Nanobody mutations at a protein adenylyltransferase surface

The target, a protein adenylyltransferase or one domain of it: MESKEEIICALKQQMPYLHQKYGVDKLALFGSFAKGNASRESDVDLVVEFNKTPGLRFMELAQHIEKTLGKKVDLLTPEGVRHIRVPKSRENIKKQMQYV

The starting nanobody, numbered sequentially rather than by an antibody scheme: QVQLQESGGGLVQPGGSLRLSCAASGRTFGILAASWFRQAPGKEREFVATAIWRDGSTFYADSVQGRFTVSRDNAKNTVYLQMNSLKPEDTAVYYCAILARGPGYTSELYWGQGTQVTVSS

Co-folded model of the target and the binder:
């Protein structure tokens, strides 16, 4: 999968499963794929909102999305985004976010 | 290969504190997250806490919220669990689990051997 549109489509198809299995409420793409300048080596950067504490399922979710997309995956939470020290980085993520 | 070394367990009185450590060594392409789990005799293993490496966010089980703090030291590839206001029901073997970047696009989950925590008068 190489494009933002392909990644979003794949994740949309997975959302009922991600909700049921991992408690995912919302999922948003940011970073190079969201900006349209990703390379083959780029990570897929995601912000994940959970409806309940995921426990081990956070780690399993990361592995599942990697397998689904065939790409490196990096997960943040909304709380993690809010705690980014550099305000410019924090605001850039918020502007880039595209919900699945 | 990543190896985990847990330490800090022991016997403590109710109300006391302990700090557990889990040091990751060996070849890694980066740690993504670390978690603590515990298992009391005759019970299922239960989640305690998680730290996400990239953004520093944390999650806690309801039973330990406000009493336990998970943290990490990026330079040492080490995760900690500070346990305060310990209760007899916190008695368990505590396990560290680390999700680390593997070769290619996959990540790998590693488990420690466990360290015993006993809270008793």
């Amino acid at each position: 999968m190489e494009s933002k549109e392909e990644i979003i489509c794949a994740l949309k198809q997975q959302m009922p499963y991600l909700h049921q299995k991992y408690g995912v409420d919302k999922l948003a793409l940011f970073g190079s794929f969201a900006k349209g300048n990703a390379s083959r080596e780029s990570d897929v950067d995601l912000v994940v909102e959970f409806n309940k504490t995921p426990g081990l399922r956070f780690m399993e979710l990361a592995q599942h999305i990697e397998k689904t997309l065939g790409k490196k995956v990096d997960l943040l939470t909304p709380e993690g985004v809010r705690h980014i020290r550099v305000p410019k980085s924090r605001e850039n993520i918020k502007k880039q976010m595209q919900y699945v | 290969q990543v190896q985990l070394q847990e330490s800090g367990g022991g016997l403590v009185q109710p109300g006391g504190s302990l700090r557990l450590s889990c040091a990751a060594s060996g070849r890694t392409f980066g740690i993504l997250a670390a978690s603590w789990f515990r298992q009391a005799p005759g019970k299922e293993r239960e989640f305690v806490a998680t730290a996400i490496w990239r953004d520093g966010s944390t999650f806690y089980a309801d039973s330990v919220q406000g009493r336990f703090t998970v943290s990490r030291d990026n330079a040492k590839n080490t995760v900690y669990l500070q346990m305060n206001s310990l209760k007899p029901e916190d008695t368990a073997v505590y396990y560290c689990a680390i999700l680390a970047r593997g070769p290619g696009y996959t990540s790998e989950l590693y488990w420690g051997q466990g360290t015993q925590v006993t809270v008793s008068s």

Every structure and outcome here was predicted computationally, and none has been tested experimentally.

The first round made L99M/R101Y in CDR3, and the predicted effect was strongly negative. In the starting design, which served as the reference, L99 had rested against target M59 and Q63, while R101 formed salt bridges with target D43 and E66 and lay along K72. The variant could not be placed reliably on the target. Tyrosine cannot supply the charge those acids pair with, which is a plausible cause, although the methionine may have contributed.

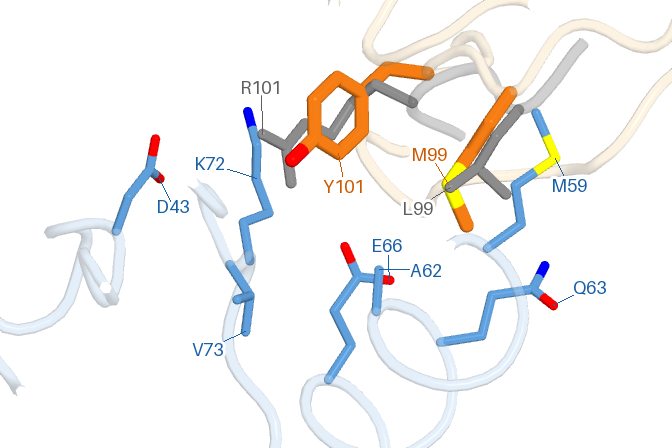
L99M/R101Y near target D43, M59, Q63, E66 and K72, with old side chains in gray, new ones in orange and target residues in blue. Here and below, any dashes link polar atoms that lie close in one sampled model; some don't hold up in repeat predictions, and the text doesn't count them.

With S35Y/S107Q, the modelled interaction became much weaker. S35 in CDR1 had touched target M59, and S107 in CDR3 had made backbone hydrogen bonds with target Q63 and E66, along with further hydrogen bonding to E66. No dependable binding mode emerged. Both mutations enlarged a small residue already close to the target, so crowding at either site could have been responsible.

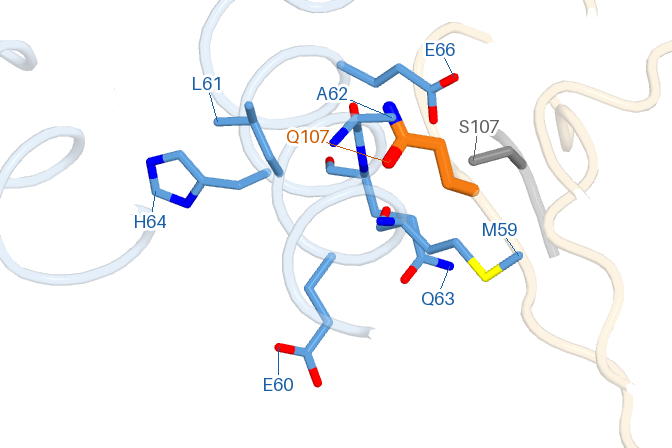
S107Q, laid onto the reference pose, beside target M59, A62, Q63 and E66.

F59Y, alone in CDR2, was predicted to be harmful. The phenylalanine had nestled among target F50, P54, F58 and T77. Tyrosine kept P54 and hydrogen bonded to T77, but lost both aromatic partners. Binder R101 also gained a hydrogen bond to the backbone of target V73. The new polar contacts apparently did not pay for bringing a hydroxyl into a largely hydrophobic site.

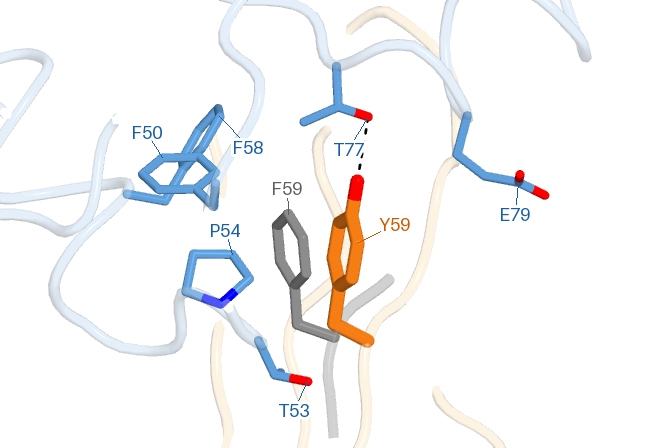
F59Y among target F50, P54, F58 and T77.

Next came L99W/R101N, which underperformed badly in silico. Its position on the target was too uncertain to read contacts from. Tryptophan needs far more room than leucine occupied against target M59 and Q63, and asparagine has neither the reach nor the charge that arginine offered target D43 and E66. As in the first round, the two explanations could not be separated.

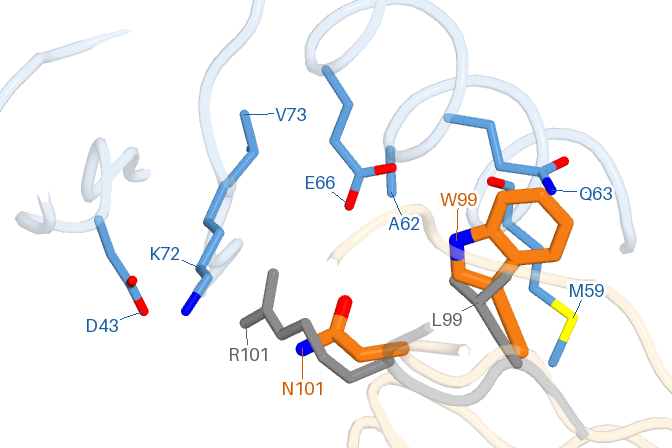
L99W/R101N, laid onto the reference pose, near target D43, M59, Q63, E66 and K72.

The single mutation A97Y, at the base of CDR3, had a large negative predicted effect. The alanine had only grazed target M59, yet with tyrosine there was no convincing model of the complex. A slight contact need not mean spare room: the ring may have collided with the target or displaced neighbouring nanobody side chains.

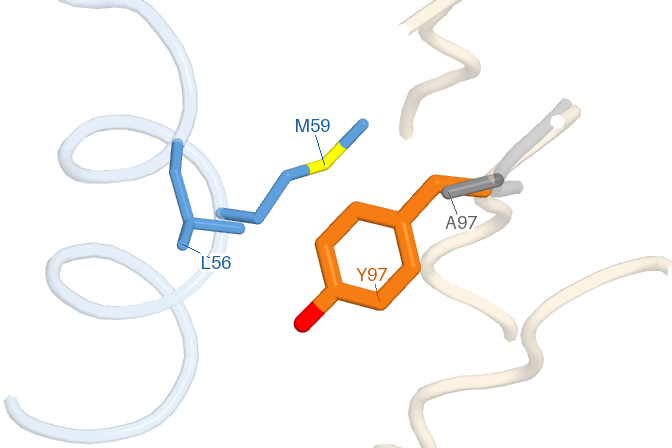
A97Y near target L56 and M59.

A33G/L99I was predicted to be very harmful. A33 in CDR1 had set its methyl group against target F58, close to where L99 met target M59 and Q63. Glycine removes that methyl and loosens the backbone, while isoleucine branches nearer the backbone than leucine does. Either could have spoiled a close fit, but the complex was too poorly defined to show which.

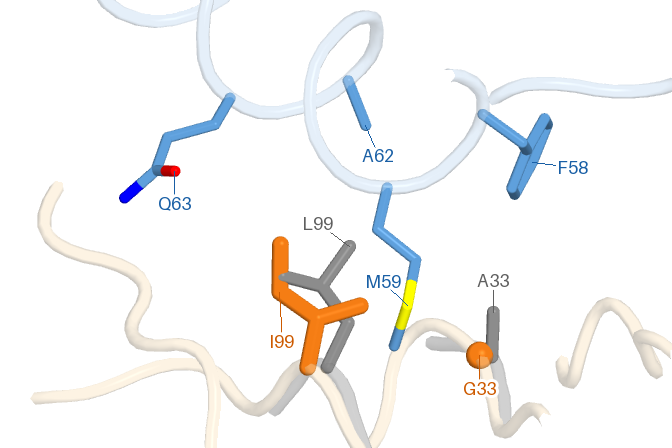
A33G/L99I facing target F58, M59, A62 and Q63.

The modelled interaction weakened with I52V/T106D. Position 52 in CDR2 still touched target F58, and position 106 in CDR3 remained at the fringe of target E66. Binder S107 lost its backbone hydrogen bond to E66, while binder R101 gained one to the backbone of target V73. An aspartate near that glutamate may have been repelled, or the shorter valine may have filled its site less well.

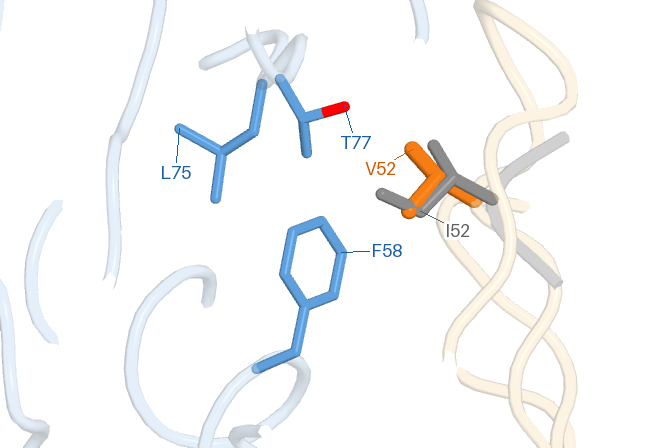
I52V beside target F58, L75 and T77.

For F59E/G104W, the prediction was sharply negative, with no trustworthy arrangement of the two proteins. Glutamate put a charge where F59 had lain among target F50, P54, F58 and T77, and burying it there would be expected to cost more than the earlier hydroxyl. However, G104 in CDR3, which had just brushed target K72, also took on a bulky ring that could have distorted the loop.

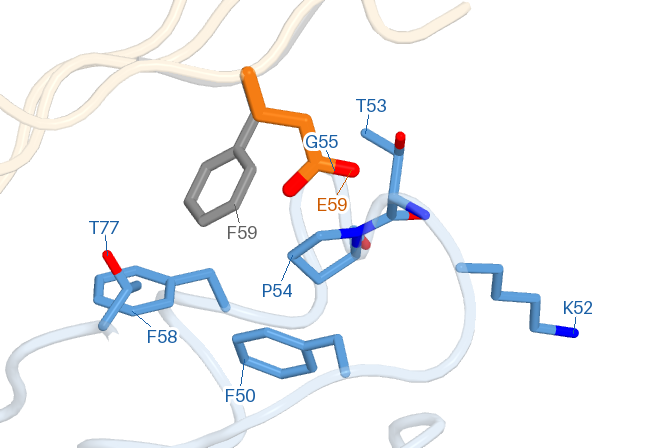
F59E, laid onto the reference pose, among target F50, T53, P54, F58 and T77.

A33Y/G104H was predicted to be harmless, performing about as well as the reference without replacing it. Y33 kept alanine's contact with target F58, extended to M59 and A62, and hydrogen bonded to the backbone of L75. H104 made no consistent contact. Meanwhile binder R54 and D55 both lost target L76, and D55 also lost G80. There was evidently room for a ring at position 33, but its gains may have been cancelled by these losses in CDR2.

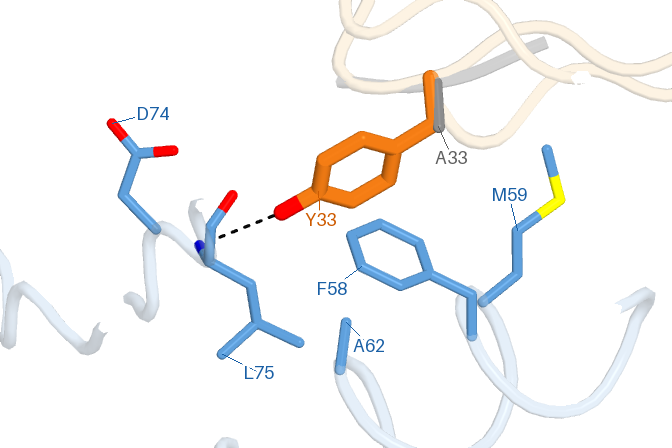
A33Y with target F58, M59, A62 and L75.

A34Q/I52W underperformed in silico. Position 34 in CDR1 stayed marginal to target M59, whereas W52 reached beyond target F58 to A62 and L75, hydrogen bonding to the L75 backbone. Binder D55 gained a hydrogen bond to target T77, and binder F59 traded T77 for T53. But binder A33 lost target F58, and binder R54 lost its salt bridge to target D45. The tryptophan may have won its contacts at its neighbours' expense, though the glutamine's part was unresolved.

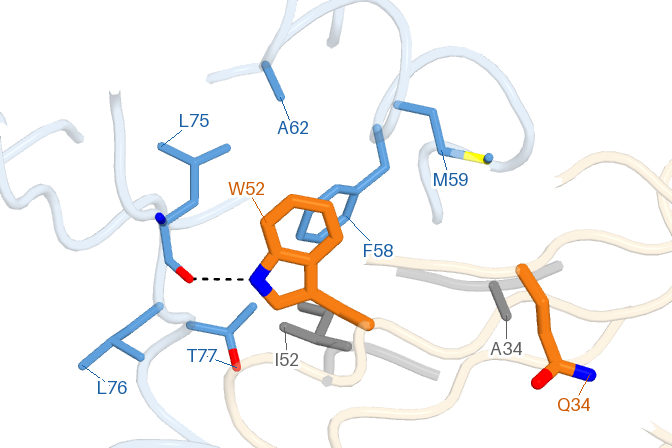
A34Q/I52W near target F58, M59, A62, L75 and T77.

D55N/T106S outperformed the starting design in silico and became the reference. D55 in CDR2 had leaned on target L76 and G80, and N55 instead hydrogen bonded to the G80 backbone, something an amide can do as a donor or an acceptor. S106, like the threonine, scarcely reached target E66. Binder R54 shifted its packing from target D74 to F30, and binder F59 moved from target T77 to T53. The visible changes centred on CDR2, but they did not establish which mutation helped.

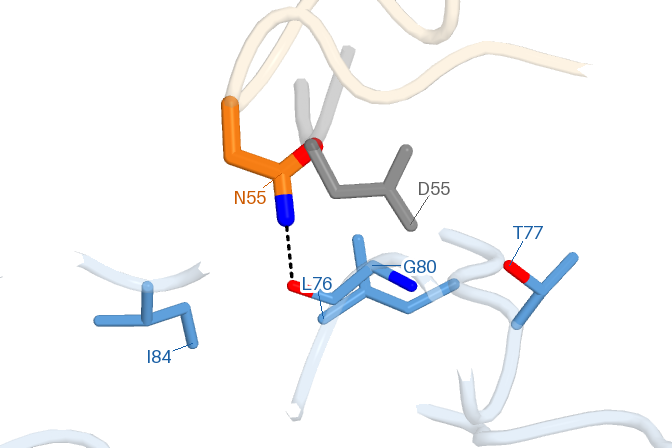
D55N beside target L76, T77, G80 and I84.

L109I in CDR3 was predicted to be helpful and was carried forward. In the reference from the previous round, leucine made only glancing contact with target L56, M59 and Q63. Isoleucine settled against M59 and Q63. Since the two side chains are isomers, the gain probably came from shape, with the earlier branch fitting better against this face of the target helix.

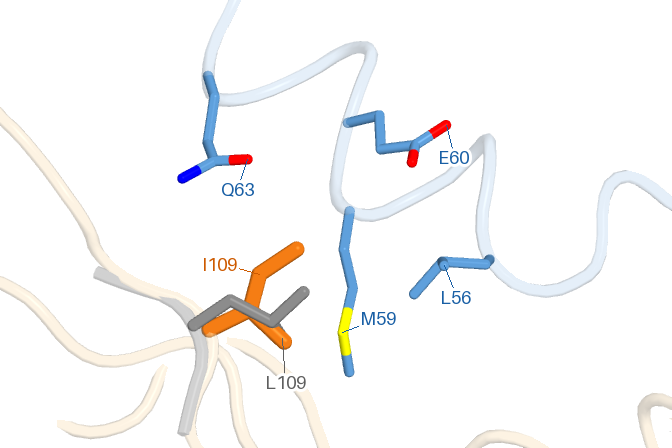
L109I facing target L56, M59, E60 and Q63.

The modelled interaction grew much weaker after T58N/I109L. The restored leucine kept target M59 but lost Q63, and position 58 in CDR2, previously without a stable partner, came just within reach of target E79. Binder N55 lost its hydrogen bond to target G80, binder I52 lost target L76, and binder R54 swung from target F30 back to D74. New contacts from binder A33 to target M59 and binder S57 to target T77 did not compensate. Undoing L109I likely explained part of the drop, and T58N may have unsettled CDR2.

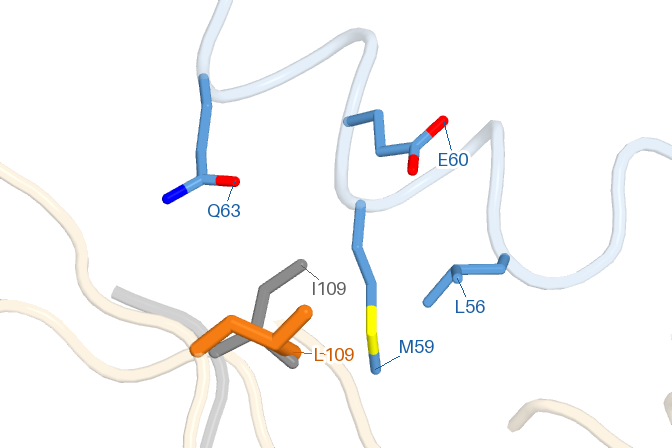
I109L facing target L56, M59, E60 and Q63.

S57R/Y105R was predicted to do substantial harm, and the variant found no well-defined place on the target. S57 in CDR2 had sat at the edge of target G80 and H83, while Y105 in CDR3 had spread its ring across target E66, G70, K71 and K72. Arginine at 105 gave up that flat surface and brought positive charge toward the lysines, and arginine at 57 may simply have been too large.

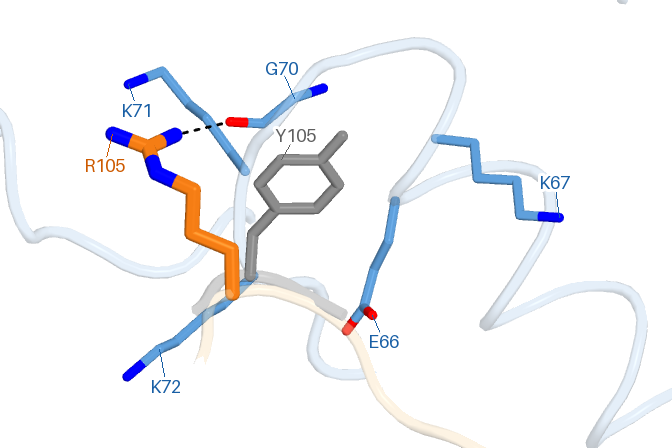
Y105R near target E66, K67, G70, K71 and K72.

The predicted effect of N55D/S57G was positive, and this variant took over as the reference, retaining S106 and I109. The aspartate did not return to its starting arrangement. In place of asparagine's hydrogen bond to target G80, it lay against G80 and I84 and hydrogen bonded to the backbone of V81. G57 only skimmed G80. Glycine may have let the CDR2 turn bend so that the carboxylate could reach a backbone NH, although it was never tried alone.

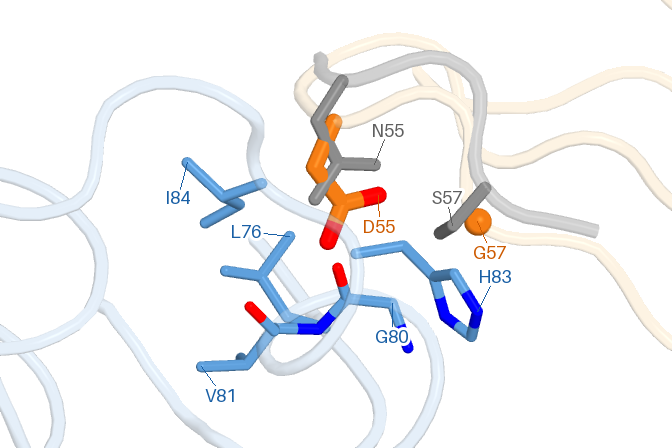
N55D/S57G beside target L76, G80, V81, H83 and I84.

D55G on its own underperformed by a wide margin in silico. Without the side chain, the hydrogen bond to target V81 disappeared, leaving only faint contact with G80, H83 and I84. Binder I52 also lost target L76, though binder F59 recovered target F50 and T77. Both aspartate and asparagine had been able to engage the target backbone here, which suggests that a short polar side chain anchors the loop.

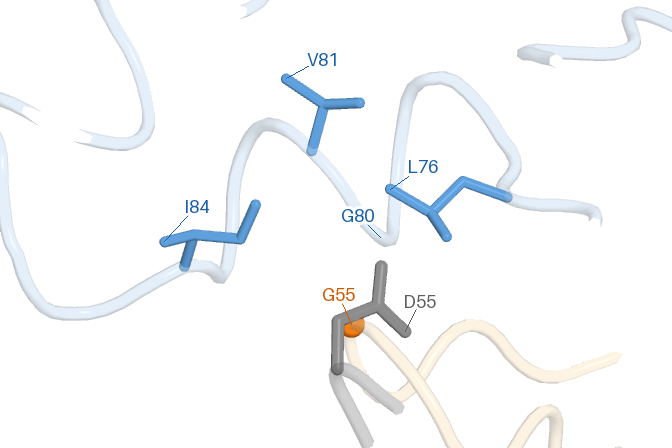
D55G beside target L76, G80, V81 and I84.

F59V/Y105W left the modelled interaction far weaker. F59 had covered target T53, P54 and F58, whereas valine hardly reached T53. W105 preserved the tyrosine's contacts with target E66, G70, K71 and K72 and added K67. Binder R54 lost target F30, and binder D55 lost target V81 and I84. With the losses concentrated in CDR2, the missing phenyl ring was the likelier cause, though tryptophan could not be cleared.

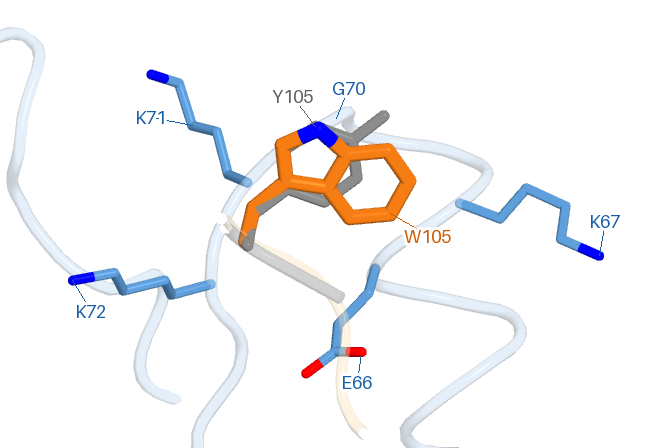
Y105W against target E66, K67, G70, K71 and K72.

The best design was therefore the reference established by N55D/S57G. It differed from the start by S57G/T106S/L109I, far outperformed it in silico, and had a confidently predicted interface.

Its sequence: QVQLQESGGGLVQPGGSLRLSCAASGRTFGILAASWFRQAPGKEREFVATAIWRDGGTFYADSVQGRFTVSRDNAKNTVYLQMNSLKPEDTAVYYCAILARGPGYSSEIYWGQGTQVTVSS

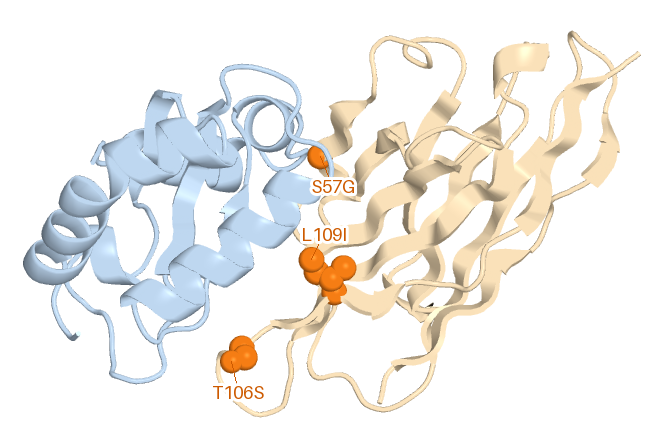
The whole final complex, with the target in pale blue, the nanobody in pale orange and the side chains that differ from the start as orange spheres.

For this target, the predictions favor closely fitted hydrophobic side chains over the helix bearing L56, F58 and M59. Binder F37 and W111 covered target L56, binder A33 and I52 met target F58, and binder L99 and I109 shared target M59 and Q63, with isoleucine preferred over leucine at 109. Binder F47 lay over target T53 and G55, and beside it position 59 did best as a plain phenyl ring.

Around that patch, they favor keeping binder R54 paired with target D45 and D74, and binder R101 with target D43. The binder's Y105 ring lay along the target's G70 to K72 loop, and its small S107 hydrogen bonded to target Q63 and E66. Position 55 wanted a short polar side chain against the backbone at target G80 and V81, and the best combination was aspartate with glycine at 57.

The predictions argue most directly against bulk at binder position 97, a hydroxyl on the ring at 59 and glycine at 55. Paired mutations cast less certain doubt on enlarging 35 or 107, resizing 52, replacing L99 or R101, and placing an acid at 59 or 106. Extra contacts from a larger side chain brought no predicted gain when neighbouring residues lost theirs.